Side-chain replacements in a minibinder against thymidylate kinase

The target was thymidylate kinase from Actinomycetota, with this sequence: MPGSEFWVLLGADHAGKSSVLSALARRTGWRVASYDDDFLGDGFPLVSRLRTEFLTEALREAGRRYSADFVLSIVQTAVVFLRDQALAGGMAGPVVVDSYYYKILAKCRLSGLINEQIFAWWRSFPPPREVVYLDTDPGVAWRRSGNGAAVNRFEHYGDRPSRKAFVSFQADLRRLMLAEVQNVPTSVIGTAADVDDIARQVERIVRSDRGHRSGNRSAGRPVPA

The starting design was a minibinder of 63 residues: SEELRREYREGRAELARDFAREFRYLVASGEIKTEEDRRSFRQDYRNELRELEEEFREALAEE

Co-folded model of the target and the binder:
């Protein structure tokens, strides 16, 4: 079924996902679906404007100028975009989706941005073939953020970014994300290797599953004539 | 205050374990290679210890 088979790369804030996705795309030519500036390019100008003009302010003023429902209504445009990219598929290979709805759902819950009807709708979306979870140590992620220089208000507890506030938030985020994907096949990759090695591991996971499970799962019993 | 002192001791122990684990990961990832890298990492650890101590002193002052 074209466009129904996609993989999700999941992980904490500042875990190295963008670097891994970039390396993976460079190595394989596979499609990467992400809301990150690095992956939008010129192809989705409306999405770029929604992210830069609307989402950034909505998140900054959440719980102040804007209600949870208002903020989530804007956030879900990103979630729907990622779903649509995942389902459009890749004629030349698999699609790897950055976080899908799993991370932002968990972050919204941790941040008090709650609308269970919106979350239920996201949970009704087609699941990926498999989740690859990049299990970066939160202290490593903190250091990669410039010791907090790049941390935003939706990445830590409390009023200011400290290592403790960030690490505590990321530990809870990890727990919620893994719970959200508990019924999806999930591979966990430790981050005690460089970006290129991690990208190779992701590539092997995706290629192995397509070669074995695609033939085995869909028709694993029938013998061609 | 006995609870605060216990929490402080536990926090220091946890920080030490975290930084030891982080060091191993950063060496393995190639993010720590040189003496300058190691010096920077040790400074980060000392900074975190200082912040933990400051939080503890502030908590004692509120008692």
């Amino acid at each position: 079924m074209p466009g129904s088979e996609f993989w999700v790369l999941l992980g904490a804030d500042h875990a190295g996902k963008s670097s891994v996705l970039s390396a993976l795309a460079r190595r394989t030519g596979w499609r990467v679906a992400s809301y990150d500036d690095d992956f939008l390019g010129d192809g989705f100008p409306l999405v770029s404007r929604l992210r830069t003009e609307f989402l950034t302010e909505a998140l900054r003023e959440a719980g102040r100028r804007y209600s949870a429902d208002f903020v989530l209504s804007i956030v879900q445009t990103a979630v729907v975009f990622l779903r649509d990219q995942a389902l459009a598929g890749g004629m030349a290979g698999p699609v790897v989706v950055d976080s899908y709805y799993y991370k932002i759902l968990a972050k919204c819950r941790l941040s008090g941005l709650i609308n269970e009807q919106i979350f239920a709708w996201w949970r009704s979306f087609p699941p990926p073939r498999e989740v690859v979870y990049l299990d970066t140590d939160p202290g490593v992620a903190w250091r990669r953020s410039g010791n907090g220089a790049a941390v935003n208000r939706f990445e830590h507890y409390g009023d200011r970014p400290s290592r403790k506030a960030f690490v505590s938030f990321q530990a809870d985020l990890r727990r919620l994300m893994l719970a959200e994907v508990q019924n999806v096949p999930t591979s966990v990759i430790g981050t005690a290797a460089d970006v290129d090695d991690i990208a190779r591991q992701v590539e092997r996971i995706v290629r192995s599953d397509r070669g074995h499970r695609s033939g085995n799962r869909s028709a694993g019993r029938p013998v061609p004539a | 205050s006995e609870e605060l002192r216990r929490e402080y001791r536990e926090g220091r122990a946890e920080l030490a374990r975290d930084f030891a684990r982080e060091f191993r990961y950063l060496v393995a990832s190639g993010e720590i290679k040189t003496e300058e890298d190691r010096r920077s990492f040790r400074q980060d650890y000392r900074n975190e210890l200082r912040e933990l101590e400051e939080e503890f002193r502030e908590a004692l002052a509120e008692e």

The site was rich in arginine. The target presented Arg143, Arg144 and Arg163 on helices, along with a small nonpolar patch at Gly139 and Val140, while its loops contributed Asp137, Asn147 and Ala192. The binder met this surface with two helices and the loop between them. All the structures and binding effects that follow were computed, and it would take experiments to confirm them.

The first candidate carried Y25Q+L26F, and predicted binding was essentially unchanged. On the binder's first helix, Gln25 kept the tyrosine's contacts with target Val140 and Ala192 and added a hydrogen bond to Asp137. Phe26 lay against target Val140 and Arg143, as the leucine had, and also reached Arg144. The added contacts brought no net gain, so the starting design remained the current lead.

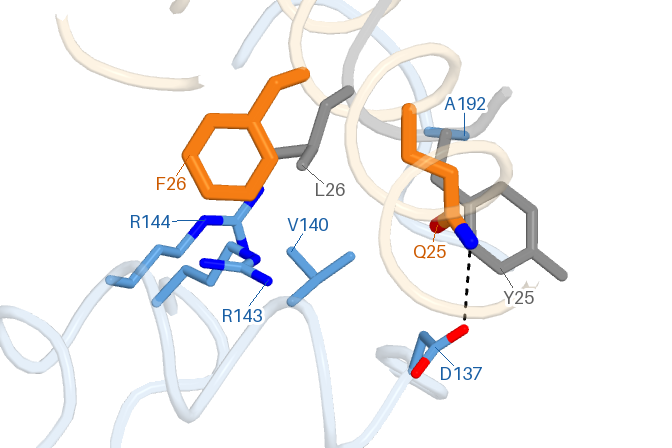
Y25Q+L26F beside target Asp137, Val140, Arg143, Arg144 and Ala192, with old side chains in gray, new ones in orange and target residues in blue. Only one of the repeated predictions is pictured each time, with dashes for its possible hydrogen bonds; the text follows the consensus of the predictions, so the two can differ.

Next came E22I+E62A, which improved predicted binding. Glu22, on the first helix, had formed a salt bridge with target Arg163, but it also lay over Gly139 and Val140, near the like charge of Asp137. Ile22 gave up the bridge and kept the packing, probably suiting the nonpolar patch better while relieving repulsion. Position 62, on the second helix, had no persistent target contact before or after, although neither replacement was tested alone. Both were carried forward.

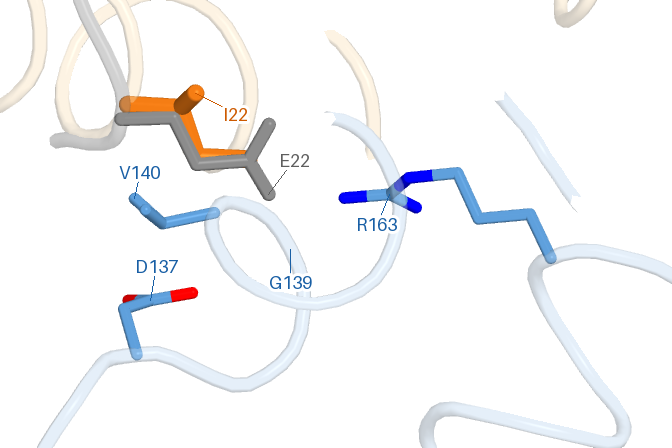
E22I with target Asp137, Gly139, Val140 and Arg163.

E31R+D44H was predicted to be strongly deleterious. In the current lead, Glu31 in the binder's loop paired with target Arg144, while Asp44 on the second helix paired with Arg143 and hydrogen-bonded to Asn147. The candidate could not be placed reliably on the target. Removing acids and adding a positive charge opposite arginines was a plausible cause, but the blame could not be divided.

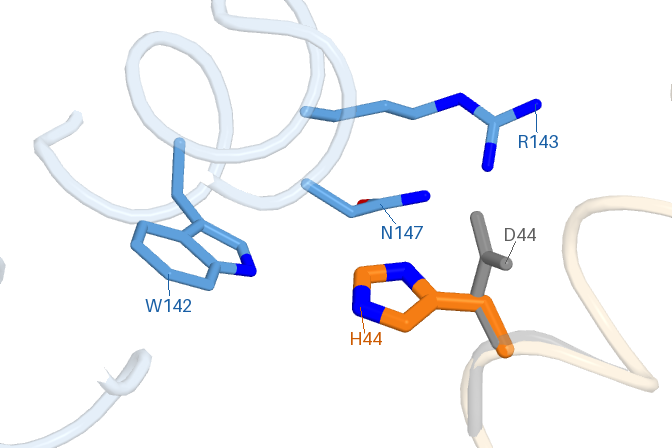
D44H, overlaid on the earlier design's pose, with target Trp142, Arg143 and Asn147.

With F19S+E55D, the modelled interface deteriorated sharply. Phe19 on the first helix had rested against target Arg163, and the small serine lost that contact. Position 55 on the second helix made no lasting contact with either acid in place. Aromatic rings stack well on arginine, so the missing ring was the likelier explanation, though it was not isolated.

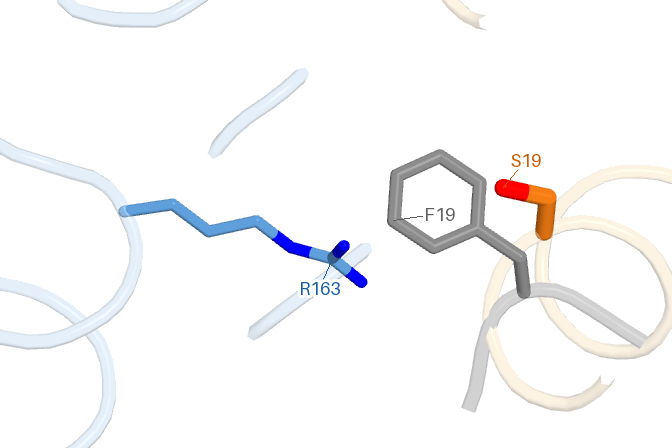
F19S with target Arg163.

The single replacement E36A underperformed in silico. Neither glutamate nor alanine at this second-helix position engaged the target consistently, so the contacts did not explain the result.

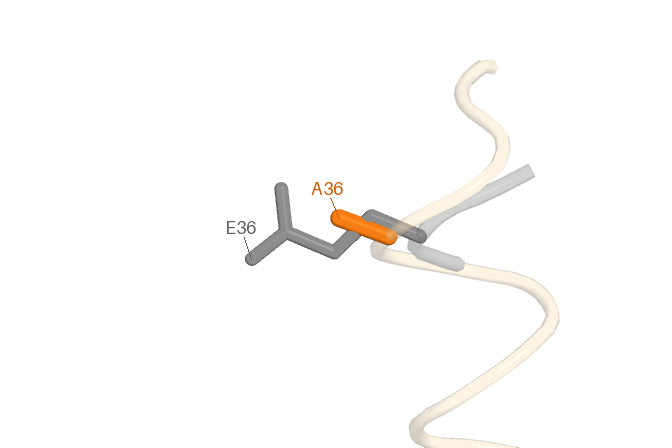
E36A, with no target residue near enough to be drawn.

F41L, also on the second helix, was predicted to be beneficial. Leucine packed against target Arg143 just as phenylalanine had, and binder Ser40 gained a hydrogen bond to the same arginine. The smaller side chain may have let Arg143 settle more comfortably while still giving it a nonpolar surface. This candidate became the current lead.

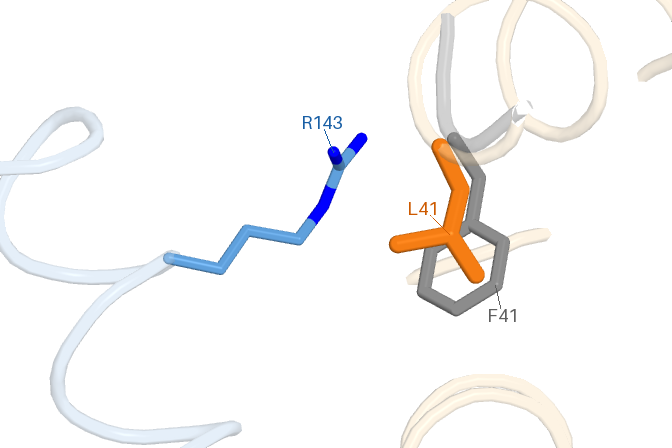
F41L with target Arg143.

At the same position, L41Q greatly reduced predicted binding. Where leucine had supported target Arg143, glutamine left the binder without a dependable bound arrangement. The two are similar in size, so the results together suggested that position 41 needed nonpolar character, with leucine fitting better than phenylalanine. Leu41 stayed.

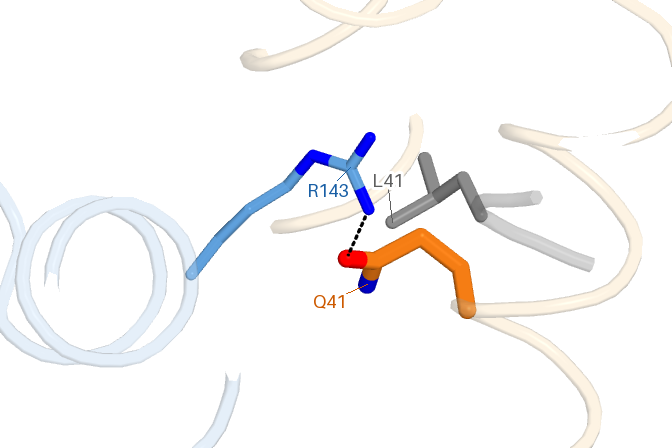
L41Q with target Arg143.

Back on the first helix, L26E outperformed the current lead in silico. Leu26 by then touched only target Val140. Glu26 kept that contact, lay along Arg143 and formed a salt bridge with it. Elsewhere, binder Tyr25 gained a contact with target Thr136, and Ser40 lost its hydrogen bond to Arg143. Glutamate apparently combined a stem long enough to pack with a charge that neither leucine nor phenylalanine could offer. It was carried forward.

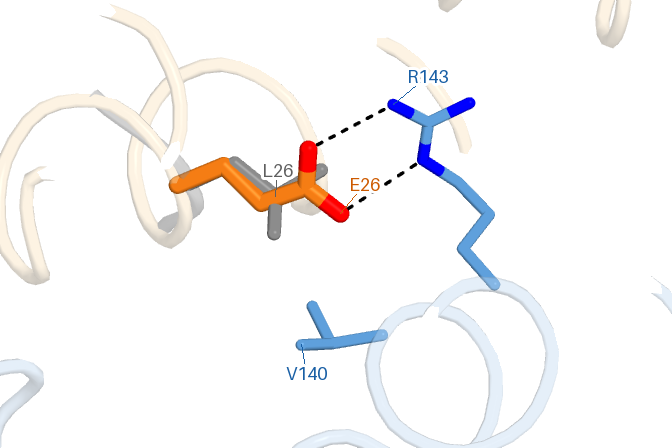
L26E with target Val140 and Arg143.

S29I was far inferior by the score. Ser29, near the end of the first helix, had only grazed target Arg144, Ala193 and Asp194, whereas isoleucine pressed against Ala192, Ala193 and Asp194. Meanwhile, binder Tyr25 traded target Thr136 and Asp137 for Thr191, and binder Ala28 lost its contact with Ala192. The added bulk seemed to make its own contacts at the expense of its neighbors.

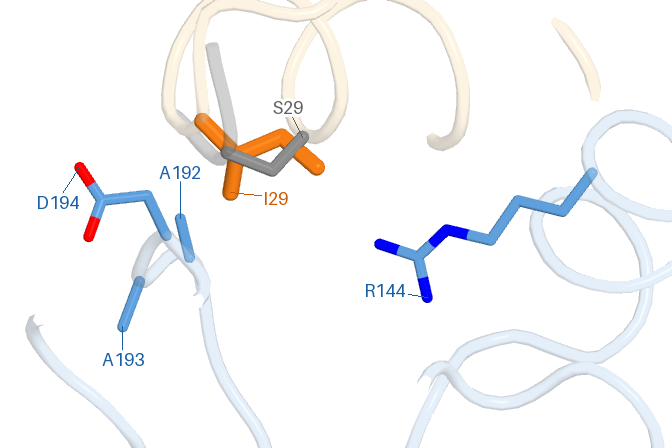
S29I with target Arg144, Ala192, Ala193 and Asp194.

One position earlier on that helix, A28W also reduced predicted binding by a wide margin. Tryptophan preserved the alanine's contact with target Ala192 and added a hydrogen bond to its backbone. Those contacts did not account for the loss, although so large a ring may have been hard to accommodate beside the target's loop.

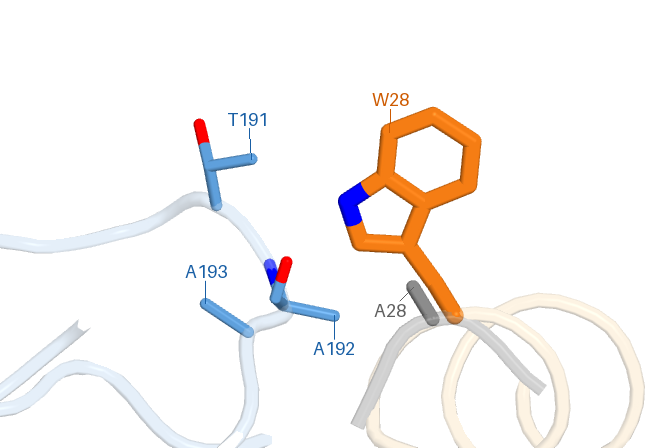
A28W with target Thr191, Ala192 and Ala193.

The charge reversal R21D was predicted to be highly deleterious. Arg21 on the first helix had formed a salt bridge with target Asp137, and aspartate found no stable partner. The likely lesson was that charge had to be matched locally: despite the site's many arginines, this spot favored a positive side chain.

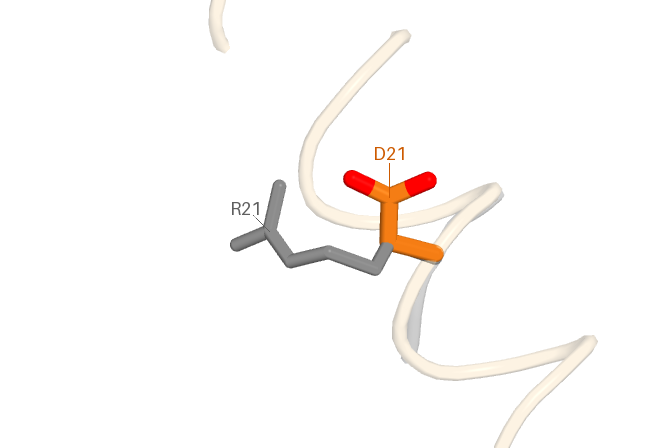
R21D, with the old binder overlaid on the new pose and no target residue near enough to be drawn.

The modelled interface deteriorated greatly with S29W+E31W. In place of the serine's glancing contacts, Trp29 lay against target Gly190, Thr191 and Ala192, and its backbone hydrogen-bonded to that of Ala193. Trp31 touched Arg144, Ala192 and Ala193, but the salt bridge to Arg144 was gone. Binder Tyr25 exchanged its packing on target Thr136 and Ala192 for hydrogen bonds to Asp135 and Thr191, and binder Glu26 no longer packed along Arg143. The new contacts apparently could not make up for the lost charge pair and the rearrangement.

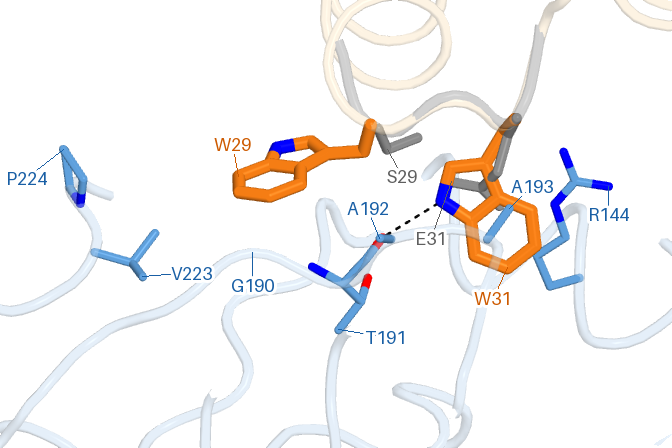
S29W+E31W, with the old binder overlaid on the new pose, near target Arg144, Gly190, Thr191, Ala192 and Ala193.

E26D+D44H underperformed severely in silico. Binder Glu26 and Asp44 had both formed salt bridges with target Arg143, and this candidate yielded no trustworthy placement. Aspartate may have been too short at position 26, while histidine removed the charge at 44. Both candidates containing D44H fared poorly, which cast suspicion on it, but each carried another replacement too.

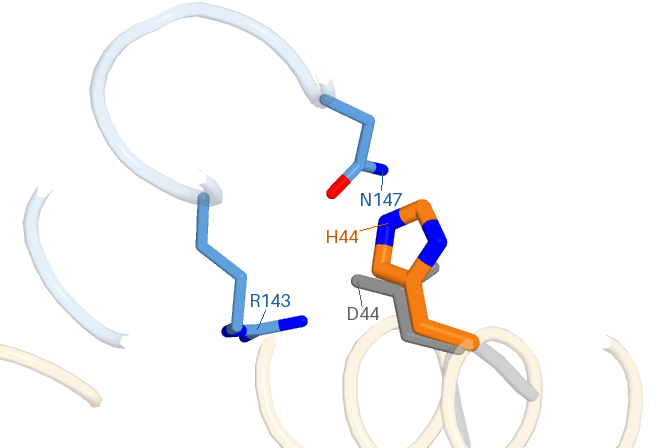
D44H, overlaid on the earlier design's pose, with target Arg143 and Asn147.

Y25F, which removed a hydroxyl group from the first helix, was inferior by the score. Phenylalanine retained the contacts with target Thr136, Asp137, Val140 and Ala192 and added Thr191, while binder Arg21 gained packing against Asp137. No lost contact explained the outcome. A polar tip may have suited this partly polar spot, which would fit the earlier tolerance of glutamine alongside L26F.

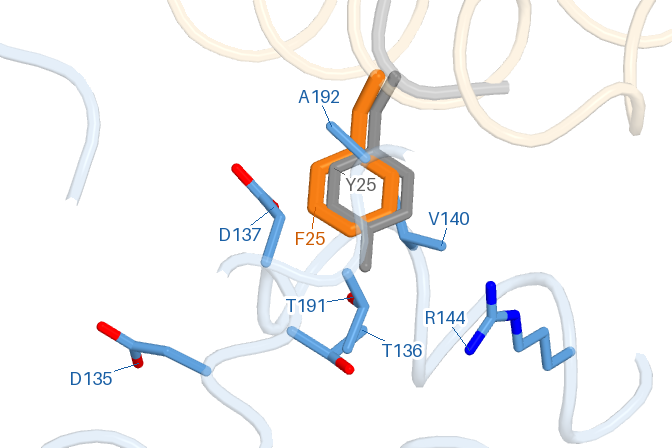
Y25F among target residues including Thr136, Asp137, Val140, Thr191 and Ala192.

In the binder's loop, E31V left predicted binding much reduced. Glutamate's salt bridge to target Arg144 disappeared, and valine made no sustained contact in its place. This replacement stood alone, so it supported the inference that the acid mattered, in keeping with the candidates that had put arginine or tryptophan here.

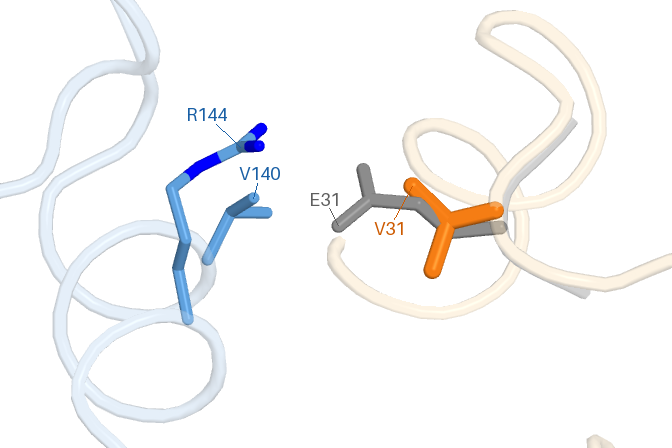
E31V with target Val140 and Arg144.

The best design overall carried E22I+L26E+F41L+E62A. It was far superior to the start by the score, and its interface was predicted with confidence. Its sequence was: SEELRREYREGRAELARDFARIFRYEVASGEIKTEEDRRSLRQDYRNELRELEEEFREALAAE

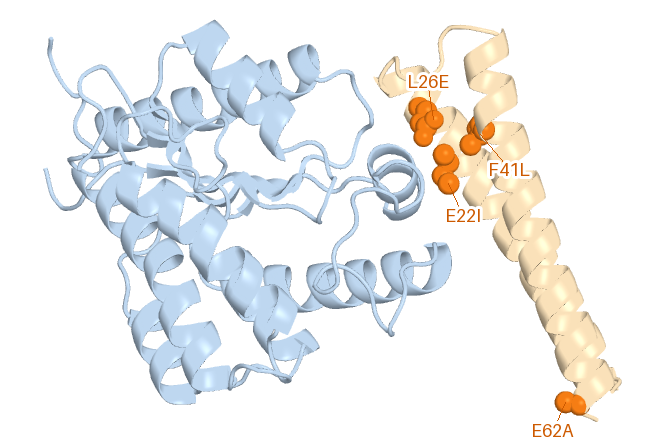
The whole final complex, with the target in pale blue, the binder in pale orange and the side chains that differ from the start as orange spheres.

Taken together, the predictions favored a binder that met the target's arginines with both acids and nonpolar surfaces. Target Arg143 was served by binder Glu26, Asp44 and Leu41, target Arg144 by Glu31, and target Arg163 by the ring of Phe19 together with Asp18 and Glu48, though those two acids were never varied. Target Asp137 called for a positive partner, binder Arg21. Around target Val140, the preferred design placed a nonpolar isoleucine at binder position 22 and a tyrosine, hydroxyl included, at 25.

The predictions also favored small side chains at binder positions 28 and 29, beside the target's Ala192 loop. They argued against adding bulk there, making position 41 polar, or giving up the charges at 21, 31 and probably 44. On this surface, additional contacts alone were a poor guide to predicted binding.